Scientist: The target is the P2X purinoceptor 7-like protein of Hydractinia symbiolongicarpus: MSSSSSDVSDVEFNEDEEFGLSPFMFEPERSQSEVAAALEALGNNVGAKNCNVEAGNRVGNVEWCQCKKCKIMVTETESLCCRDNNDIPDGHFQGHTCVTNSDEFKMVCLPEPVLRTALGAIHNMRGIRHKLCNRSYRFAAYKQYIWWVYGRLGIGYRKPIPSCVVWVIRNEYPQPDGVYVPYTESGMDLDT

The starting design is a 64-residue minibinder: GDDDEQDEELIDQIFKFITKMAVEYYKDSKGKSDADRKKAFKEFQKKAIAAAEKFIEELKDARQ

How does it sit on the target?

Colleague: Every structure and binding outcome here is computed, not measured. The binder lays two helices against a mostly helical site. On its first helix, I11, I14, F15 and I18 cover a hydrophobic patch around target A118 and I122, while T19 hydrogen-bonds to target Q144. Binder D7 and D12 form salt bridges with target R126 and K143, respectively. The second helix rests against target P113, V114, T117 and M125.

Scientist: What does K16V do on the first helix?

Colleague: It comes out far behind the starting design in the prediction. Both lysine and valine lie against target W147, but binder T19 loses its backbone hydrogen bond to target Q144, and binder I11 leaves target F139. Valine branches close to the backbone and suits helices poorly, which may disturb its neighbours.

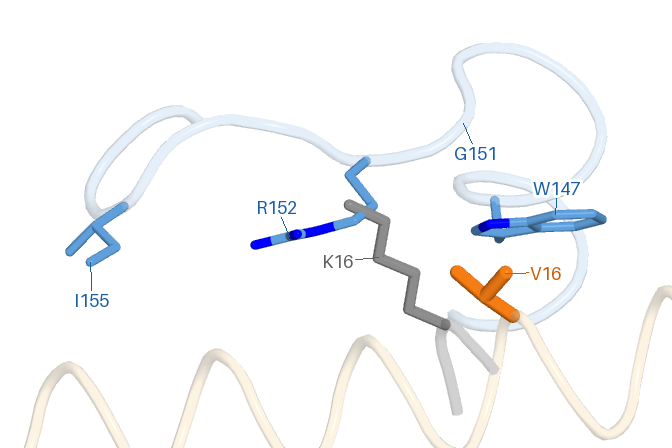
K16V is shown near target W147, R152 and I155, with the old side chain gray, the new one orange and target residues blue. Here and below, any dashes link polar atoms that lie close in one sampled model; only those that persist from model to model count as bonds in the text.

Scientist: And T19S, a turn further along?

Colleague: That variant is much less likely to bind, by the model. Threonine hydrogen-bonds to target Q144 and nestles against W147 and W148, whereas serine only grazes them. The hydroxyl survives the edit, so threonine's methyl group probably supplies packing and helps orient it.

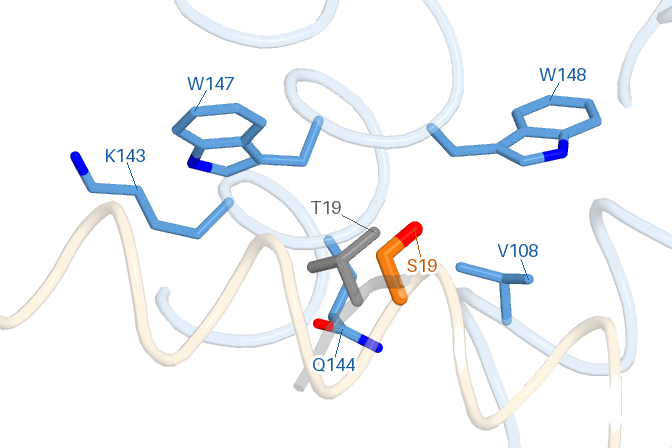
T19S is shown with target V108, Q144, W147 and W148.

Scientist: How does D12W fare?

Colleague: It is predicted to be strongly deleterious. Aspartate pairs with target K143 and touches W147. Tryptophan lies against target K143, I146 and L153 but cannot form the salt bridge, and the added surface apparently fails to replace the charge.

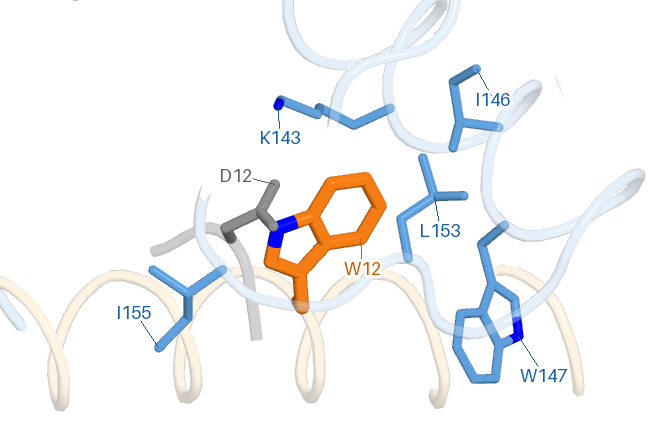
D12W appears beside target K143, I146, W147 and L153.

Scientist: What about D2S+A22T+A52L?

Colleague: It comes out ahead in the prediction and becomes the running best, so all three edits carry forward. Binder A22 touches only target V108, while T22 also reaches M107 and V114. On the second helix, L52 settles against target A121, which alanine only brushes. Binder position 2 has no lasting contact either way. Fuller packing is a plausible reason, though no single edit can take the credit.

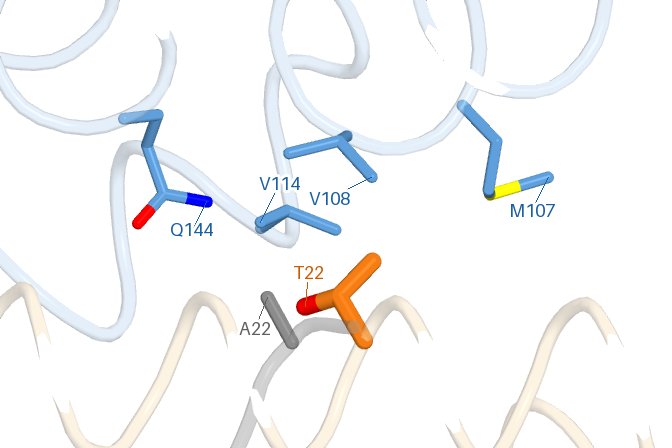
A22T is drawn with target M107, V108, V114 and Q144.

Scientist: From that design, what does I11M do?

Colleague: It falls far behind in the prediction. Isoleucine touches target I122 and M125; methionine keeps I122 but trades M125 for F139. Next door, binder D12 loses its packing and backbone hydrogen bond with target W147. The longer, more flexible side chain may seat this stretch less well, despite being hydrophobic too.

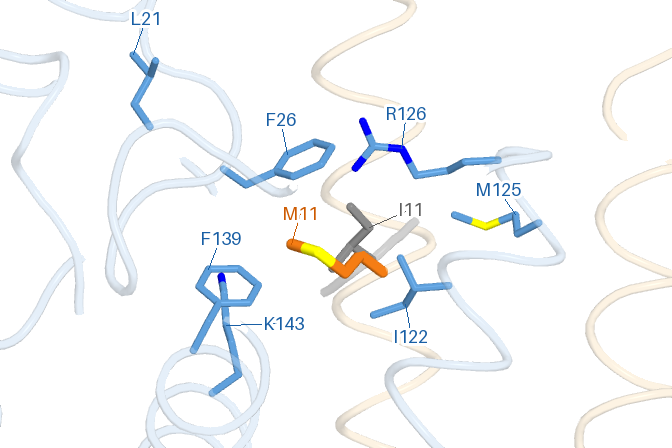
I11M is shown among target I122, M125, R126 and F139.

Scientist: And D7N+K16M+L52K?

Colleague: Together they are predicted to be highly deleterious. Binder D7 only skims target M125 in the running best, while N7 rests against target R126. Binder M16 and K52 keep their positions' partners, target W147 and A121. However, the binder shifts, losing contact between its I14 and target A118 and between its F44 and target V114. A charge beside the nonpolar target A121 may be costly, but the effects are entangled.

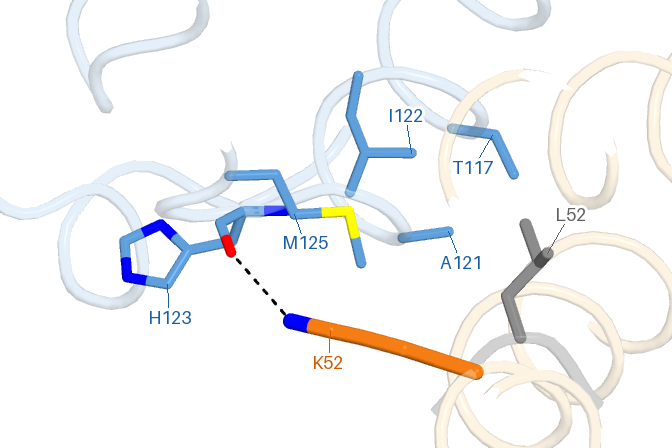
L52K appears with target T117, A121, I122 and M125.

Scientist: What happens with D12K+L52M+E57D?

Colleague: Binding is far less likely, by the model, which cannot place this variant reliably. In the running best, D12 pairs with target K143, L52 touches target A121, and E57 has no stable partner. Lysine facing lysine suggests repulsion, although there are no trustworthy new contacts to confirm it.

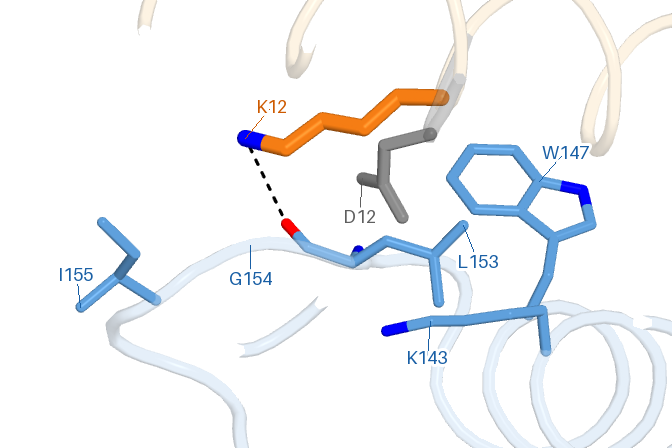
D12K is drawn near target K143, W147 and I155.

Scientist: How about F15L, in the middle of the first helix?

Colleague: It comes out far behind the running best in the prediction. Phenylalanine spans target A118, I122, F139, A140, K143 and Q144, and leucine retains only A140 and K143. This pocket seems to need the reach and broad face of the ring.

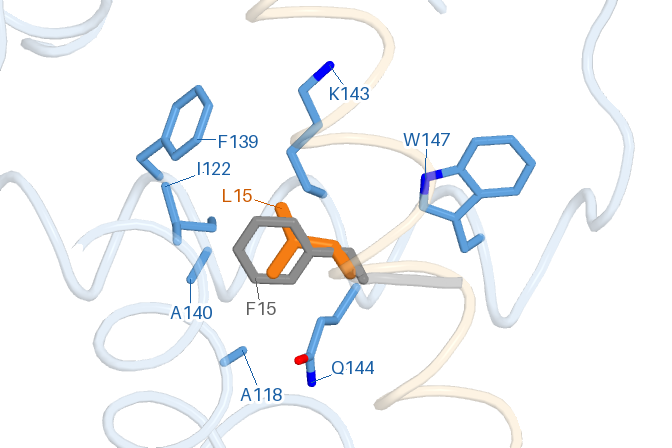
F15L is shown among target A118, I122, F139, A140, K143 and Q144.

Scientist: What does I11T+I14E+Y25F give?

Colleague: A variant much less likely to bind, by the model, with no dependable placement. In the running best, the two isoleucines together cover target A118, A121, I122 and M125, and binder Y25 touches target M107. Putting polar and charged groups on that greasy patch is the likely problem, though the part played by Y25F is unknown.

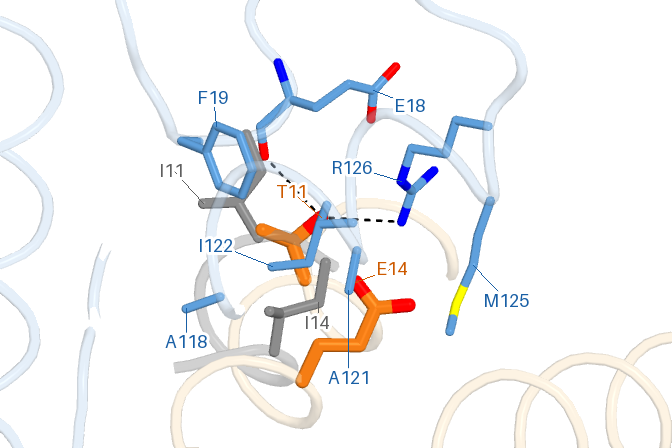
I11T+I14E appears with target A118, A121, I122, M125 and R126.

Scientist: And V23L, further along that helix?

Colleague: It is predicted to be neutral, so valine stays. Leucine fits against target E104, V108 and W148, which valine hardly reaches. Meanwhile, binder D12 and T19 lose their backbone hydrogen bonds to target W147 and Q144. The gains and losses may cancel.

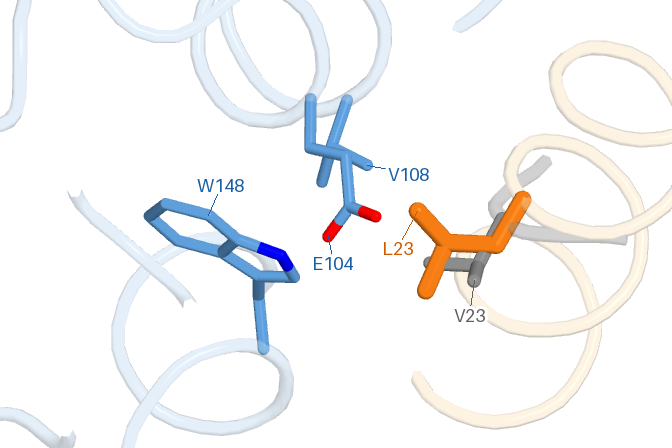
V23L is shown beside target E104, V108 and W148.

Scientist: What does D12W do in the current running best?

Colleague: Here too it lands far behind in the prediction. Tryptophan touches target K143, I146 and W147, but gives up aspartate's salt bridge to K143 and hydrogen bonds to W147. A new salt bridge between binder E9 and target R152 apparently cannot compensate.

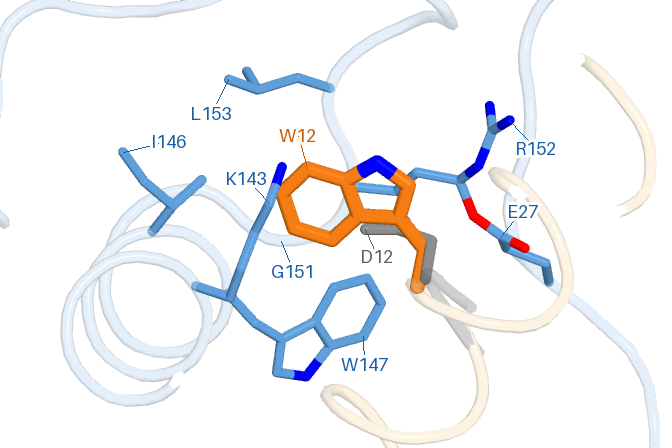
D12W is drawn near target K143, I146 and W147, with the old binder overlaid on the new pose.

Scientist: What about D7N alone?

Colleague: It is predicted to be deleterious. Aspartate lightly touches target M125, asparagine just grazes target R126, and binder I11 loses its contact with target M125. These small changes explain little, though removing a negative charge near the arginine could cost some attraction.

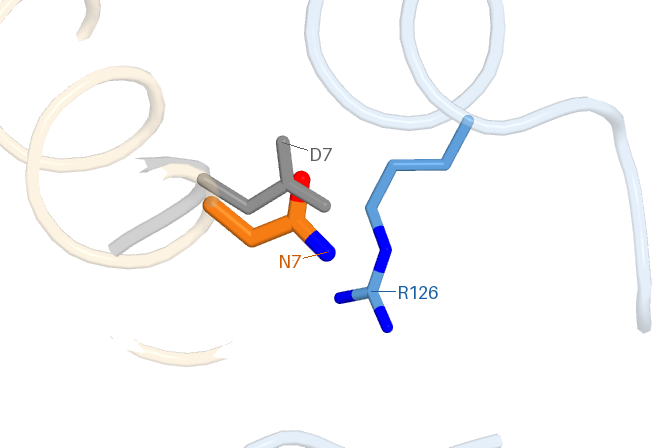
D7N is shown near target R126, with the old binder superimposed on the new pose.

Scientist: And D7E?

Colleague: That edit is predicted to be beneficial and joins the running best. Glutamate keeps the charge and adds a methylene group. It lies against target M125 and forms a salt bridge with R126, which aspartate makes in the starting design but lacks in this background. Alongside D7N, this suggests that both charge and reach matter.

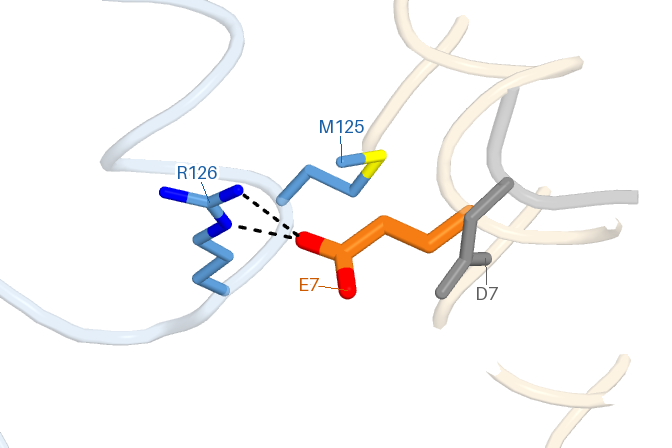
D7E appears beside target M125 and R126.

Scientist: On the second helix, how does Q45I fare?

Colleague: It comes out ahead in the prediction and is carried forward too. Glutamine hydrogen-bonds to target T117 and the backbone of P113, whereas isoleucine presses against target P113 and V114. The binder moves, and its F41 gains contact with target M107. Nonpolar packing may be worth more here than hydrogen bonds that compete with water.

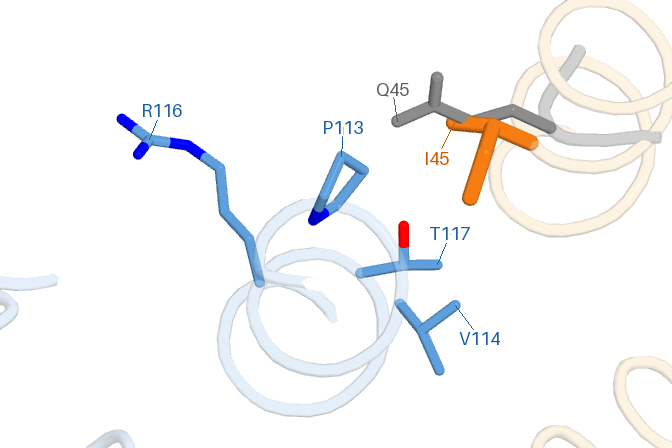
Q45I is drawn with target P113, V114, R116 and T117.

Scientist: What does I56V do, further down that helix?

Colleague: It comes out level in the prediction, and isoleucine stays. Valine, one carbon smaller, keeps target N124 and M125 but loses A121. That contact seems dispensable, perhaps because binder L52 also covers it.

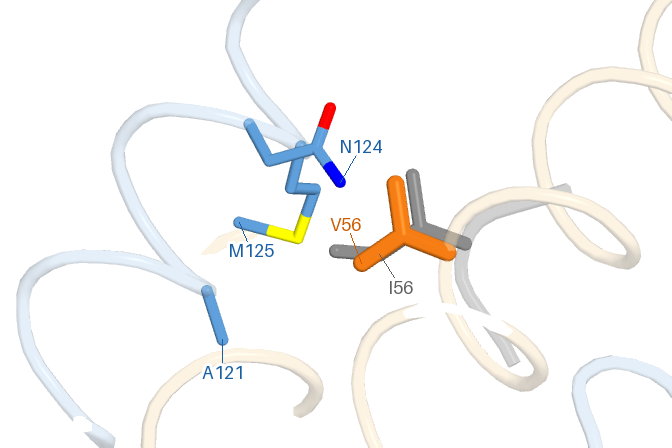
I56V is shown with target A121, N124 and M125.

Scientist: And E9P+F44Y+A48Y?

Colleague: The combination is predicted to be strongly deleterious. Binder position 9 has no lasting target contact before or after. Binder Y44 loses phenylalanine's contact with target V114, and Y48, like alanine, only brushes target T117. Binder I56 also leaves target N124. Proline lacks the backbone hydrogen that helices use for bonding and may destabilize the first helix, but this variant does not isolate it.

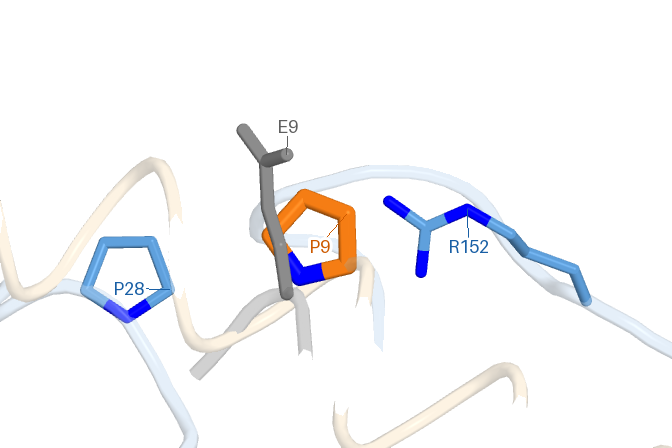
E9P appears with target P28 and R152.

Scientist: What about F44L?

Colleague: It is about as likely to bind, by the model, so the running best is unchanged. Phenylalanine touches target V114, while leucine finds no steady partner and the binder shifts. That contact therefore looks optional, and its loss alone probably does not explain the previous variant.

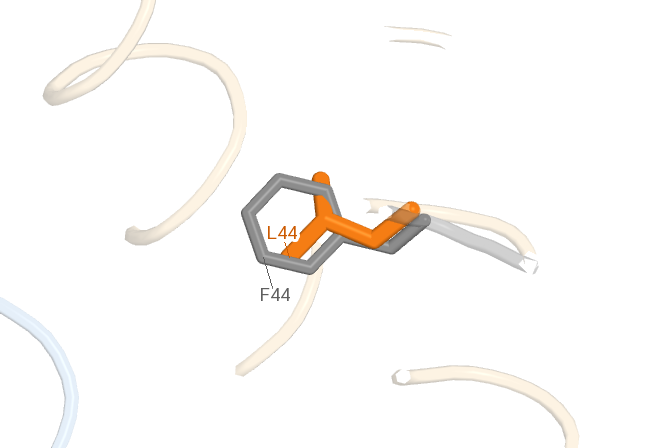
F44L is shown with the old binder overlaid on the new pose and no target residue near enough to draw.

Scientist: Which design is best overall?

Colleague: The one carrying D2S+D7E+A22T+Q45I+A52L, which comes out far ahead of the start in the prediction and has a confidently modelled interface: GSDDEQEEELIDQIFKFITKMTVEYYKDSKGKSDADRKKAFKEFIKKAIAALEKFIEELKDARQ

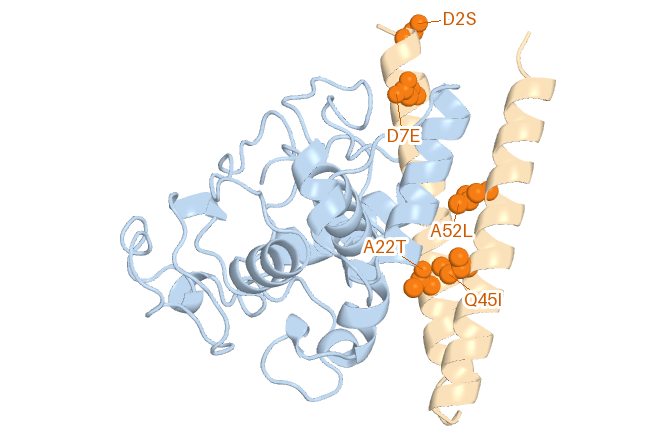
The whole final complex is shown with the target pale blue, the binder pale orange and side chains that differ from the start as orange spheres.

Scientist: So what does this target want from a binder?

Colleague: The predictions favor a hydrophobic face on the first helix, with an aromatic F15 in the pocket around target I122 and F139, and isoleucines at binder positions 11 and 14. They favor threonine at 19, offering a hydrogen bond to target Q144 and packing against W147 and W148. Two acids border the patch: binder D12 for target K143, and the longer E7 for target R126.

On the second helix, they favor nonpolar I45 against target P113 and V114. Binder T22 and L52 add packing, though their support comes only from a combined variant. Binder positions 23, 44 and 56 tolerate the conservative hydrophobic swaps tried.

The predictions argue against removing either acid, shrinking binder F15 or T19, or placing methionine at 11 or valine at 16. Less certainly, since these edits come in combinations, they also disfavor polar groups on the hydrophobic face and proline within the first helix.